Mutations in a minibinder designed against a release factor methyltransferase

The target is a peptide chain release factor N(5)-glutamine methyltransferase from Eubacteriales. Its site comprises a largely hydrophobic patch on two strands, the adjoining loops, and helices that bring charged and small nonpolar side chains to the rim.

Target sequence: MLDLCAGSGCVGLAIGCRVPQARVVLGEVSEAALKICRQNVRRCGLSGRAVCMQTDARQKPSPALGEFHCIVSNPPYIPAGDIPSLDAAVRDYEPHLALDGGTDGLDFYRDIVERWRQALTPGGRLYFEVGIGQADSVLRIMRTAGFGDIQVVKDTNNIPRVVFGTLCAEI

Starting minibinder, 73 residues: LRRYIIRRIEELMRQPDRLGKGPPSPEALRAAIRDIEEFLRMLDGNPDAKREFAFPYDVFARFLAYHRELLAQ

Predicted starting complex, target first:
């Protein structure tokens, strides 16, 4: 599986811990986040089943990565104009690159859906964590790109937080 | 040996050729190929290590093939 925009690796490593057969690529562009991600791989004892690599989710995947049955991503999703109004702890602790989702907060979702579908096997699944109010927009992006069986999952406060779909398995 | 293998995996994965830049120079490709080949040969000579790090091994085998293709162009 691929965790794209992995940050500290929290999502991909949780899957690696819970699914003993899972092999995890943790893709992240920030070297600062990758240092933490490498530490977390070692702490989880997953160095034989997980690798961290520097990856720009807004560019096409390297052909050397091959294909994945599952891609999960929690990309930067905050509209660039909203970053100055965030809580100082969030704004000043997180690198701006980790927050900035472009003008409407959807740039990474568009780029990942467009470019990283080629890294999915037929019938593969793409899972996004989404910001508040973004689920319908992300669903439409995925549907327009030809993903089917698109579902929305809500958190414990009944807020849509995950959108996932299946790359068309026919032909 | 195990800690050395983990450090080599991390070092080899830092290469920036995946950041949307054009292909590396032939000299950089040859250096990457030599580094990856050396790492894979070390694991091939250590069966227990190769089993433990089978997934990183497969990743680097794919990278090796890709770098060789770029060099041949």
């Amino acid at each position: 599986m691929l965790d794209l925009c992995a940050g500290s690796g929290c999502v991909g490593l949780a899957i690696g811990c819970r699914v003993p057969q899972a092999r995890v690529v943790l893709g992240e562009v920030s070297e600062a986040a990758l240092k933490i991600c490498r530490q977390n791989v070692r702490r989880c004892g997953l160095s034989g089943r997980a690798v961290c690599m520097q990856t720009d989710a807004r560019q096409k995947p390297s052909p050397a990565l091959g294909e994945f049955h599952c891609i999960v991503s929690n990309p930067p999703y905050i509209p660039a104009g909203d970053i100055p109004s965030l809580d100082a702890a969030v704004r000043d602790y997180e690198p701006h690159l980790a927050l900035d989702g472009g003008t409407d907060g959807l740039d990474f979702y568009r780029d990942i859906v467009e470019r990283w579908r080629q890294a999915l096997t037929p019938g593969g699944r793409l899972y996004f964590e989404v910001g508040i109010g973004q689920a319908d927009s992300v669903l439409r992006i995925m549907r327009t790109a030809g993903f089917g069986d698109i579902q929305v999952v809500k958190d414990t406060n009944n807020i849509p937080r995950v959108v996932f779909g299946t790359l068309c398995a026919e032909i | 040996l195990r800690r050395y293998i983990i450090r080599r995996i991390e070092e080899l994965m830092r290469q920036p050729d995946r950041l949307g830049k054009g292909p590396p120079s032939p000299e950089a490709l040859r250096a990457a190929i030599r580094d990856i080949e050396e790492f894979l040969r070390m694991l091939d000579g250590n069966p227990d290590a190769k089993r433990e790090f089978a997934f990183p091994y497969d990743v680097f085998a794919r990278f090796l093939a890709y770098h060789r293709e770029l060099l041949a162009q």

All structures and effects on binding described here are computed rather than measured. Residues belong to the binder unless labelled as the target's. Each mutant is made from and compared with the baseline, the best design up to that point.

The starting binder docks through helices 1 and 3. On helix 1, Glu10 forms a salt bridge with target Arg42, and Met13 rests on target Val51 and Met53. On helix 3, Phe55 lies against target Arg23, Val24, Val25, Arg49, Ala50 and Val51.

Against the starting design, the predicted binding outcome for p.Leu1Asn + p.Phe63Trp is a gain. Position 1 makes no lasting target contact in either form. Phe63 touches target Met53 and Ala64, whereas Trp63 keeps only the former, and Arg62 now reaches target Gly66. The larger ring may cover the methionine better, although its effect is not isolated. This mutant becomes the baseline.

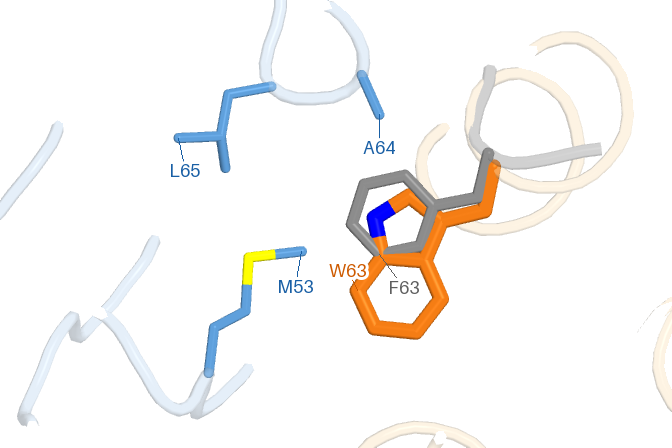
The p.Phe63Trp site, with the old side chain gray, the new one orange, and target Met53, Ala64 and Leu65 blue. The close-ups each come from a single predicted structure, whose polar contacts are dashed; the discussion ignores those that don't recur across predictions.

Compared with the baseline, p.Arg14Asp + p.Phe53Gln is predicted to bind far more weakly. In the baseline, Arg14 pairs with target Glu31 despite the nearby positive charge of target Arg38, and Phe53 covers the target loop at Ser47 and Gly48. The mutant cannot be placed reliably; an acid facing the glutamate and the missing aromatic cover may both contribute.

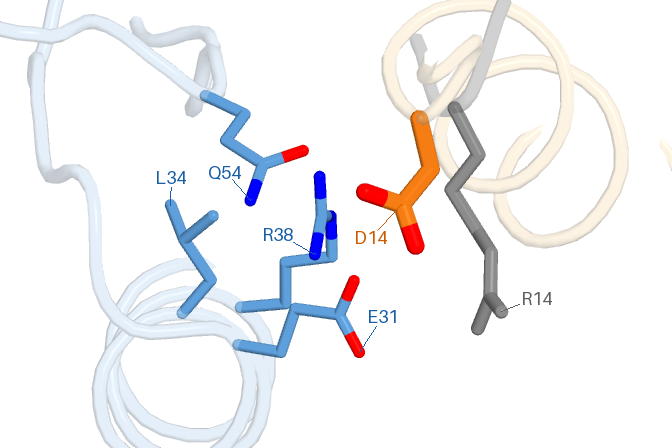
The p.Arg14Asp site with target Glu31, Leu34, Arg38 and Gln54.

The combination p.Glu10Ile + p.Glu52Arg + p.Tyr66His is expected to strongly disfavor complex formation. It removes the acid paired with target Arg42 and shrinks the ring lying on target Pro63 and Ala64, while Glu52 only grazes target Gly48. No dependable binding mode emerges, perhaps because a more positive binder suits this arginine-rich site poorly.

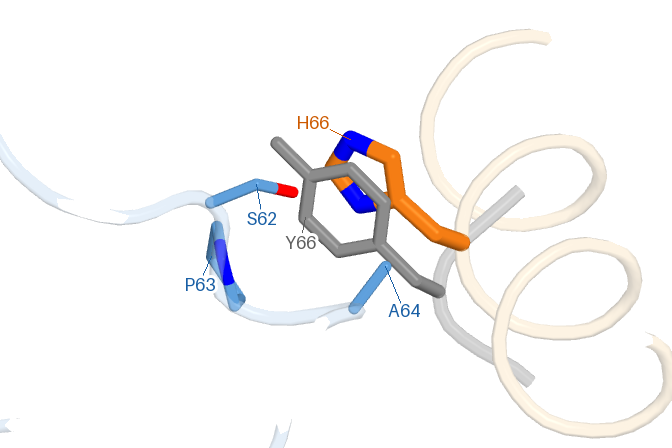
The p.Tyr66His site with target Ser62, Pro63 and Ala64.

Owing to p.Asp17Thr + p.Phe55Leu + p.Asp58Trp, the modelled complex weakens greatly. In the baseline, Asp17 touches target Gln54, Phe55 spans the strands, and Asp58 forms a salt bridge with target Arg23. The new contacts are uncertain, but losing a ring and a neighbouring charge pair together is a plausible cause.

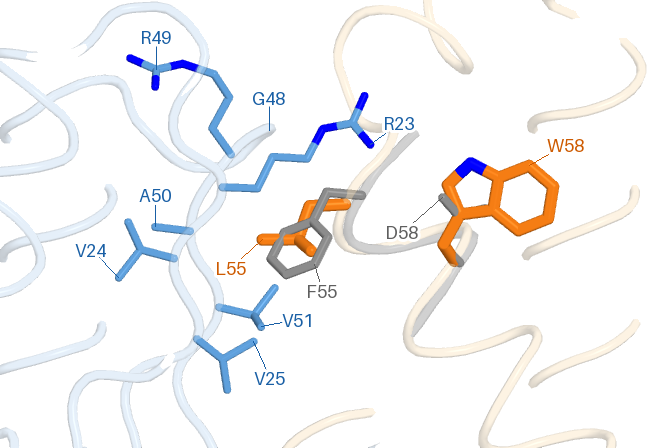
The p.Phe55Leu + p.Asp58Trp sites with target Arg23 to Val25 and Gly48 to Val51.

By prediction, p.Pro56Thr + p.Arg62Gln + p.Trp63Met is a large loss for binding. All three alter the contact face of helix 3, where Pro56 meets target Gly48 and Val51, Arg62 runs along target Ala64 to Gly66, and Trp63 covers target Met53. Without a trustworthy structure of the mutant complex, the cause remains open.

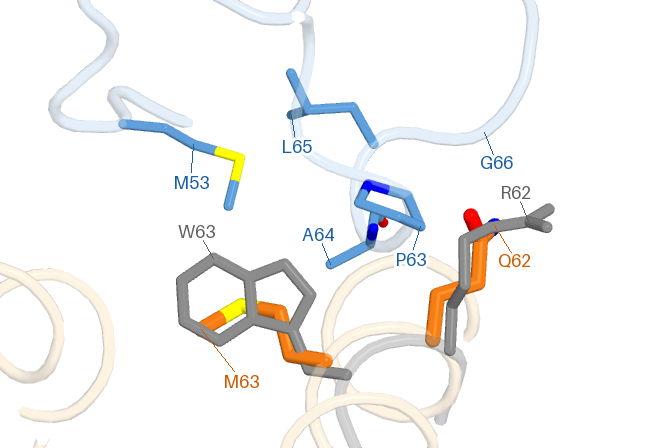
The p.Arg62Gln + p.Trp63Met sites with target Met53 and Pro63 to Gly66.

The computed outcome for p.Ile9Thr + p.Trp63Ser, relative to the baseline, is a large loss. Ile9 only brushes target Ser47, whereas Trp63 lies on target Met53. The mutant's placement is unresolved, but a small polar serine would probably leave that methionine uncovered.

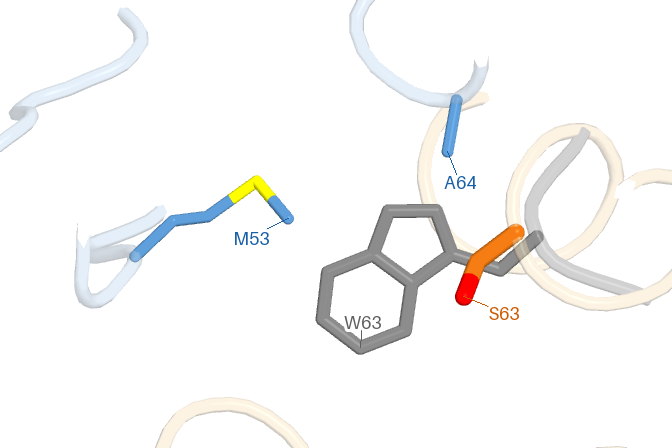
The p.Trp63Ser site with target Met53 and Ala64.

Versus the baseline, p.Tyr4Glu + p.Pro16Ile + p.Pro47Glu is predicted to bind far more strongly. None of these positions steadily touches the target, before or after. Elsewhere, Asp17 gains a hydrogen bond to the backbone of target Gln54, Arg62 exchanges packing on target Ala64 for a hydrogen bond to its backbone, and Leu19 leaves target Gln54 and Asp56. Proline lacks the amide hydrogen used in helical bonding, so replacing it in helices 1 and 3 may seat the binder better, although no mutation can be credited individually. All three are carried into the new baseline.

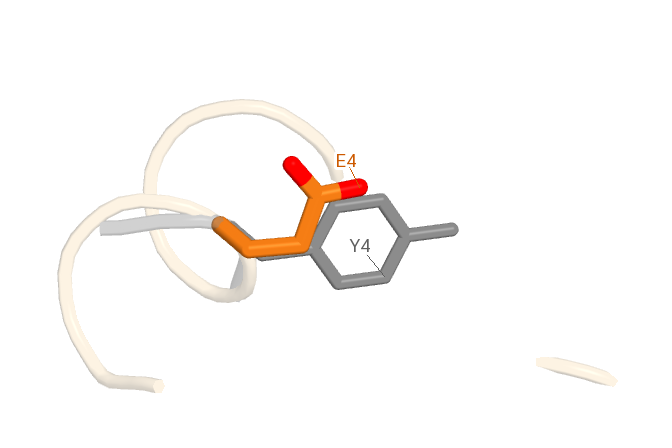
The p.Tyr4Glu site, with no target residue near enough to draw.

The pair p.Phe55His + p.Trp63Phe is expected to disfavor complex formation. His55 hydrogen-bonds to the backbone of target Val24 but gives up target Val25 and Val51, and Phe63 scarcely reaches target Ala64, on which Trp63 sits in this baseline. Arg62 trades its backbone hydrogen bond for packing. The new polar bond apparently does not repay the lost hydrophobic contact.

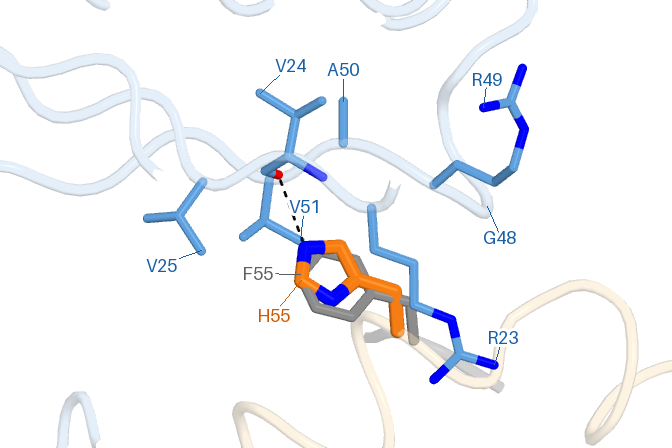
The p.Phe55His site with target Arg23 to Val25 and Gly48 to Val51.

With p.Asp17Thr + p.Glu52Asp, the modelled complex weakens sharply. Thr17 still touches target Gln54 but lacks the hydrogen bond to its backbone, and Met13 loses target Val51, although Trp63 regains target Met53. Either acid at position 52 merely skims target Gly48, which makes position 17 the likelier cause.

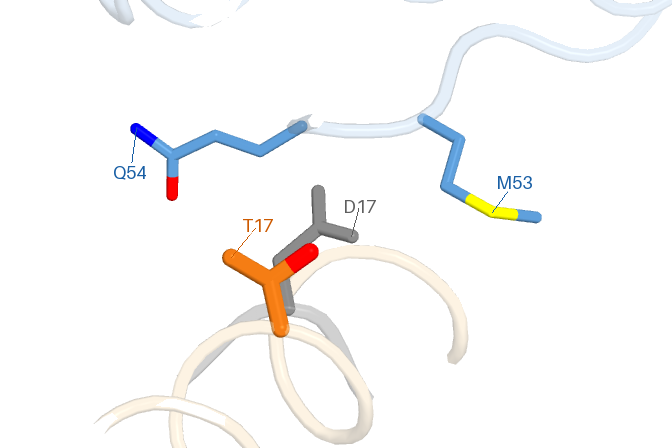
The p.Asp17Thr site with target Met53 and Gln54.

As modelled, p.Val59Met + p.Arg62Tyr + p.Tyr66His is a major loss for binding. The original residues respectively touch target Val51, bond to the backbone of target Ala64, and cover target Pro63 and Ala64. The replacements may fit this surface poorly, but no reliable arrangement is available to show it.

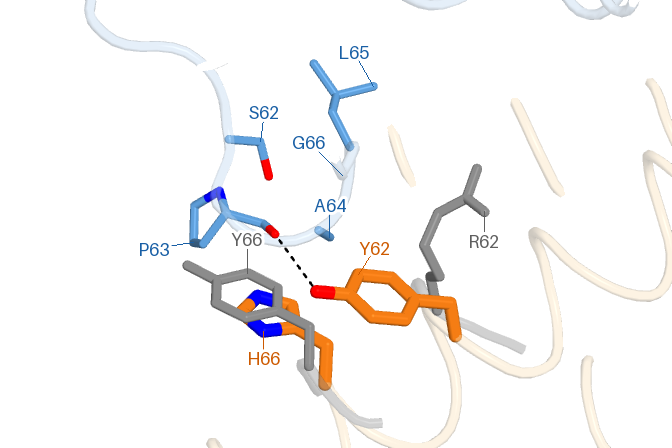
The p.Arg62Tyr + p.Tyr66His sites with target Ser62 to Gly66.

Taking the baseline as reference, the predicted outcome for p.Glu10Tyr + p.Phe55Glu is a large loss. Tyr10 hydrogen-bonds to target Ser47 and the backbone of target Arg38 but cannot keep the salt bridge to target Arg42. Glu55 pairs with target Arg23 and makes a main-chain hydrogen bond with target Gly48, yet abandons target Val24, Val25 and Ala50. A carboxylate is probably costly to strip of water on this nonpolar patch.

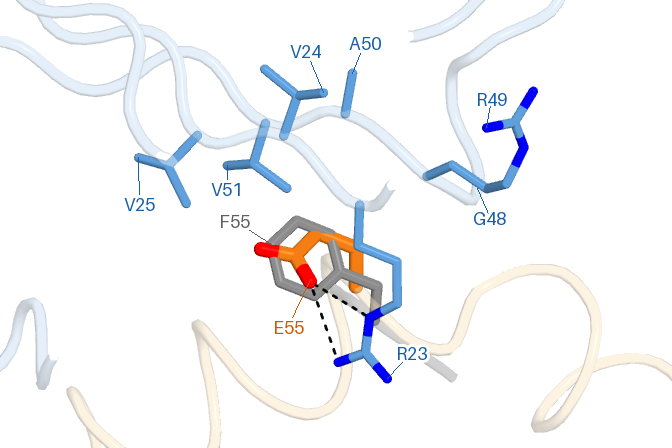
The p.Phe55Glu site with target Arg23 to Val25 and Gly48 to Val51.

Against the baseline, p.Arg14Met + p.Phe55His + p.Trp63Phe gives weaker predicted binding. Met14 touches target Arg38 without the charge repulsion, and Lys21 gains a salt bridge with target Glu31. His55 and Phe63 shed the same hydrophobic contacts as before, and relieving the repulsion seems insufficient to compensate.

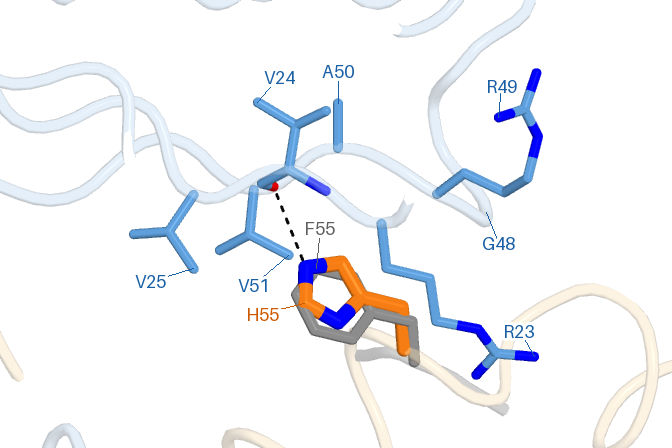
The p.Phe55His site with surrounding target residues, including Val24, Val25 and Val51.

The set p.Ile6His + p.Arg14Trp + p.Lys21Tyr is expected to heavily disfavor complex formation. His6 hydrogen-bonds to target Ser47 but loses target Arg42, Trp14 spreads over target Glu31, Leu34, Lys35 and Arg38, and Tyr21 bonds to the backbone of target Thr55 and Asp56. Arg62 loses its backbone hydrogen bond, but contacts mostly expand and do not readily explain the result.

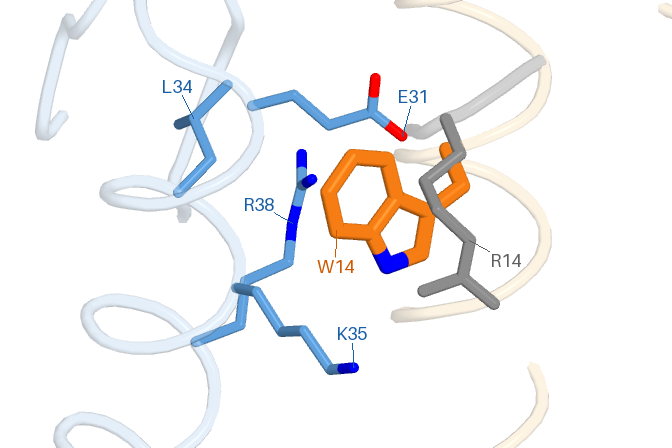
The p.Arg14Trp site with target Glu31, Leu34, Lys35 and Arg38.

Owing to p.Phe55Ala + p.Trp63Tyr, the computed complex weakens. Ala55 makes a main-chain hydrogen bond with target Gly48 but retains only target Arg23 and Arg49 of the ring's partners. Tyr63 covers target Met53 and Ala64 and hydrogen-bonds to target Ser62, which may partly offset uncovering the valines.

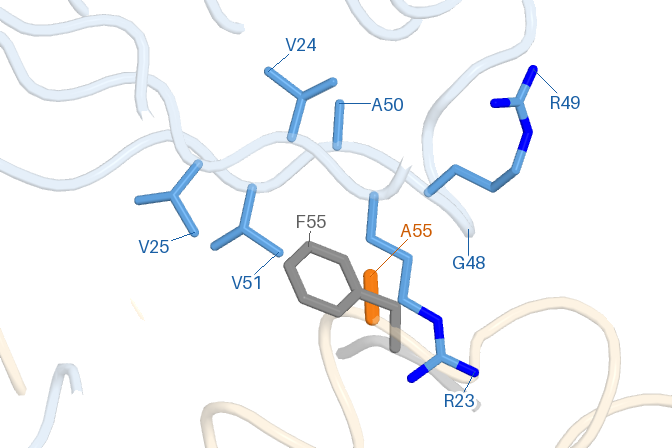
The p.Phe55Ala site with target Arg23 to Val25 and Gly48 to Val51.

By prediction, p.Glu11Arg + p.Lys21Arg is roughly neutral for binding. Position 11 has no persistent target contact either way. Where Lys21 hardly reaches target Gln54, Arg21 hydrogen-bonds to it and pairs with target Glu31, while Arg62 loses its backbone hydrogen bond. These changes may cancel, and the baseline is retained.

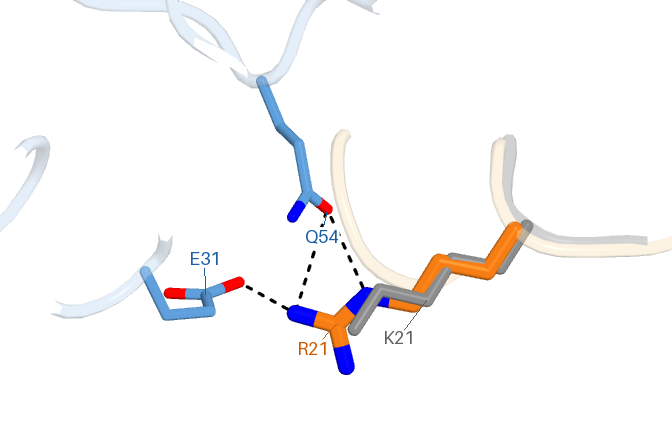
The p.Lys21Arg site with target Glu31 and Gln54.

The predicted outcome for p.Arg14Gln + p.Phe55Leu + p.Pro56Leu, set against the baseline, is a large loss. Gln14 removes a like charge beside target Arg38, but the leucines replace adjacent residues that both lie on target Val51. The docking becomes uncertain, possibly because branched side chains cannot reproduce the fit of the two rings.

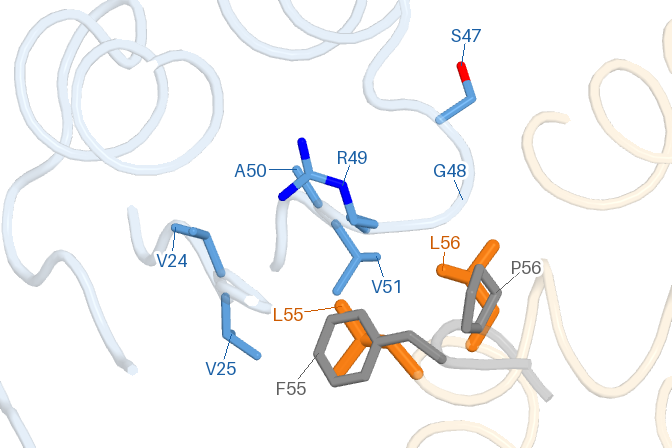
The p.Phe55Leu + p.Pro56Leu sites with target Val24, Val25 and Ser47 to Val51.

Relative to the baseline, p.Ile9Gln + p.Met13Tyr + p.Arg62Tyr is predicted to bind much more weakly. Ile9 is marginal to the interface, but Met13 lies on target Val51 and Met53, and Arg62 bonds to the backbone of target Ala64. No convincing complex is obtained, and rigid rings may be poor substitutes for these flexible chains.

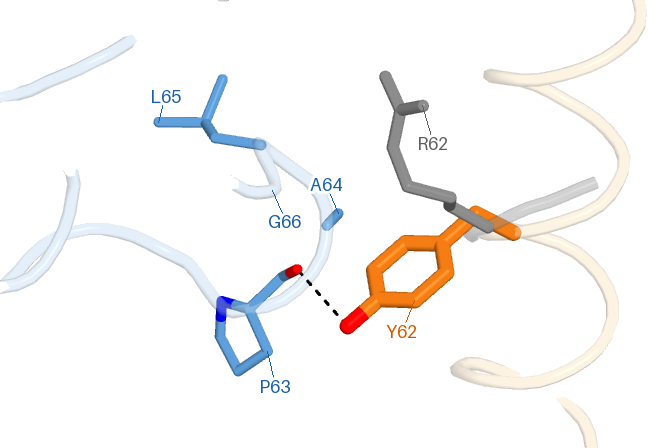
The p.Arg62Tyr site with target Pro63 to Gly66.

The best design overall carries p.Leu1Asn + p.Tyr4Glu + p.Pro16Ile + p.Pro47Glu + p.Phe63Trp. It is predicted to bind far better than the starting design, and its interface is modelled with confidence.

Final sequence: NRREIIRRIEELMRQIDRLGKGPPSPEALRAAIRDIEEFLRMLDGNEDAKREFAFPYDVFARWLAYHRELLAQ

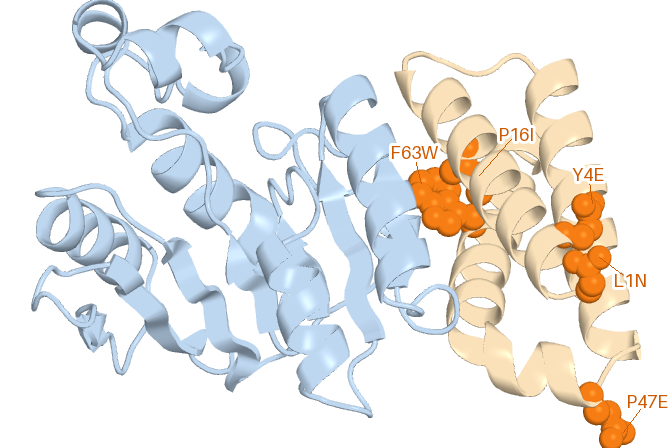
The whole final complex, with the target pale blue, the binder pale orange, and side chains that differ from the start as orange spheres.

For this target, the predictions favor a hydrophobic centre: Phe55 across the strands, Met13, Pro56 and Val59 on target Val51, and a large aromatic residue at position 63 near target Met53 and Ala64, flanked by Ile6, Phe53 and Tyr66. At the rim they favor acids, with Glu10 and Asp58 facing target Arg42 and Arg23, and Asp17 bonding to the backbone of target Gln54. Arg62 adds a backbone hydrogen bond, although one mutant loses it at no net predicted cost.

The predictions argue against small or polar residues at positions 55 and 63, against removing the rim acids, and against assuming that more contacts mean tighter binding. They also favor attention to the scaffold, since the largest gain comes from mutations outside the interface, including two that replace helical prolines. Because every mutant combines mutations, these preferences for individual positions remain inferences.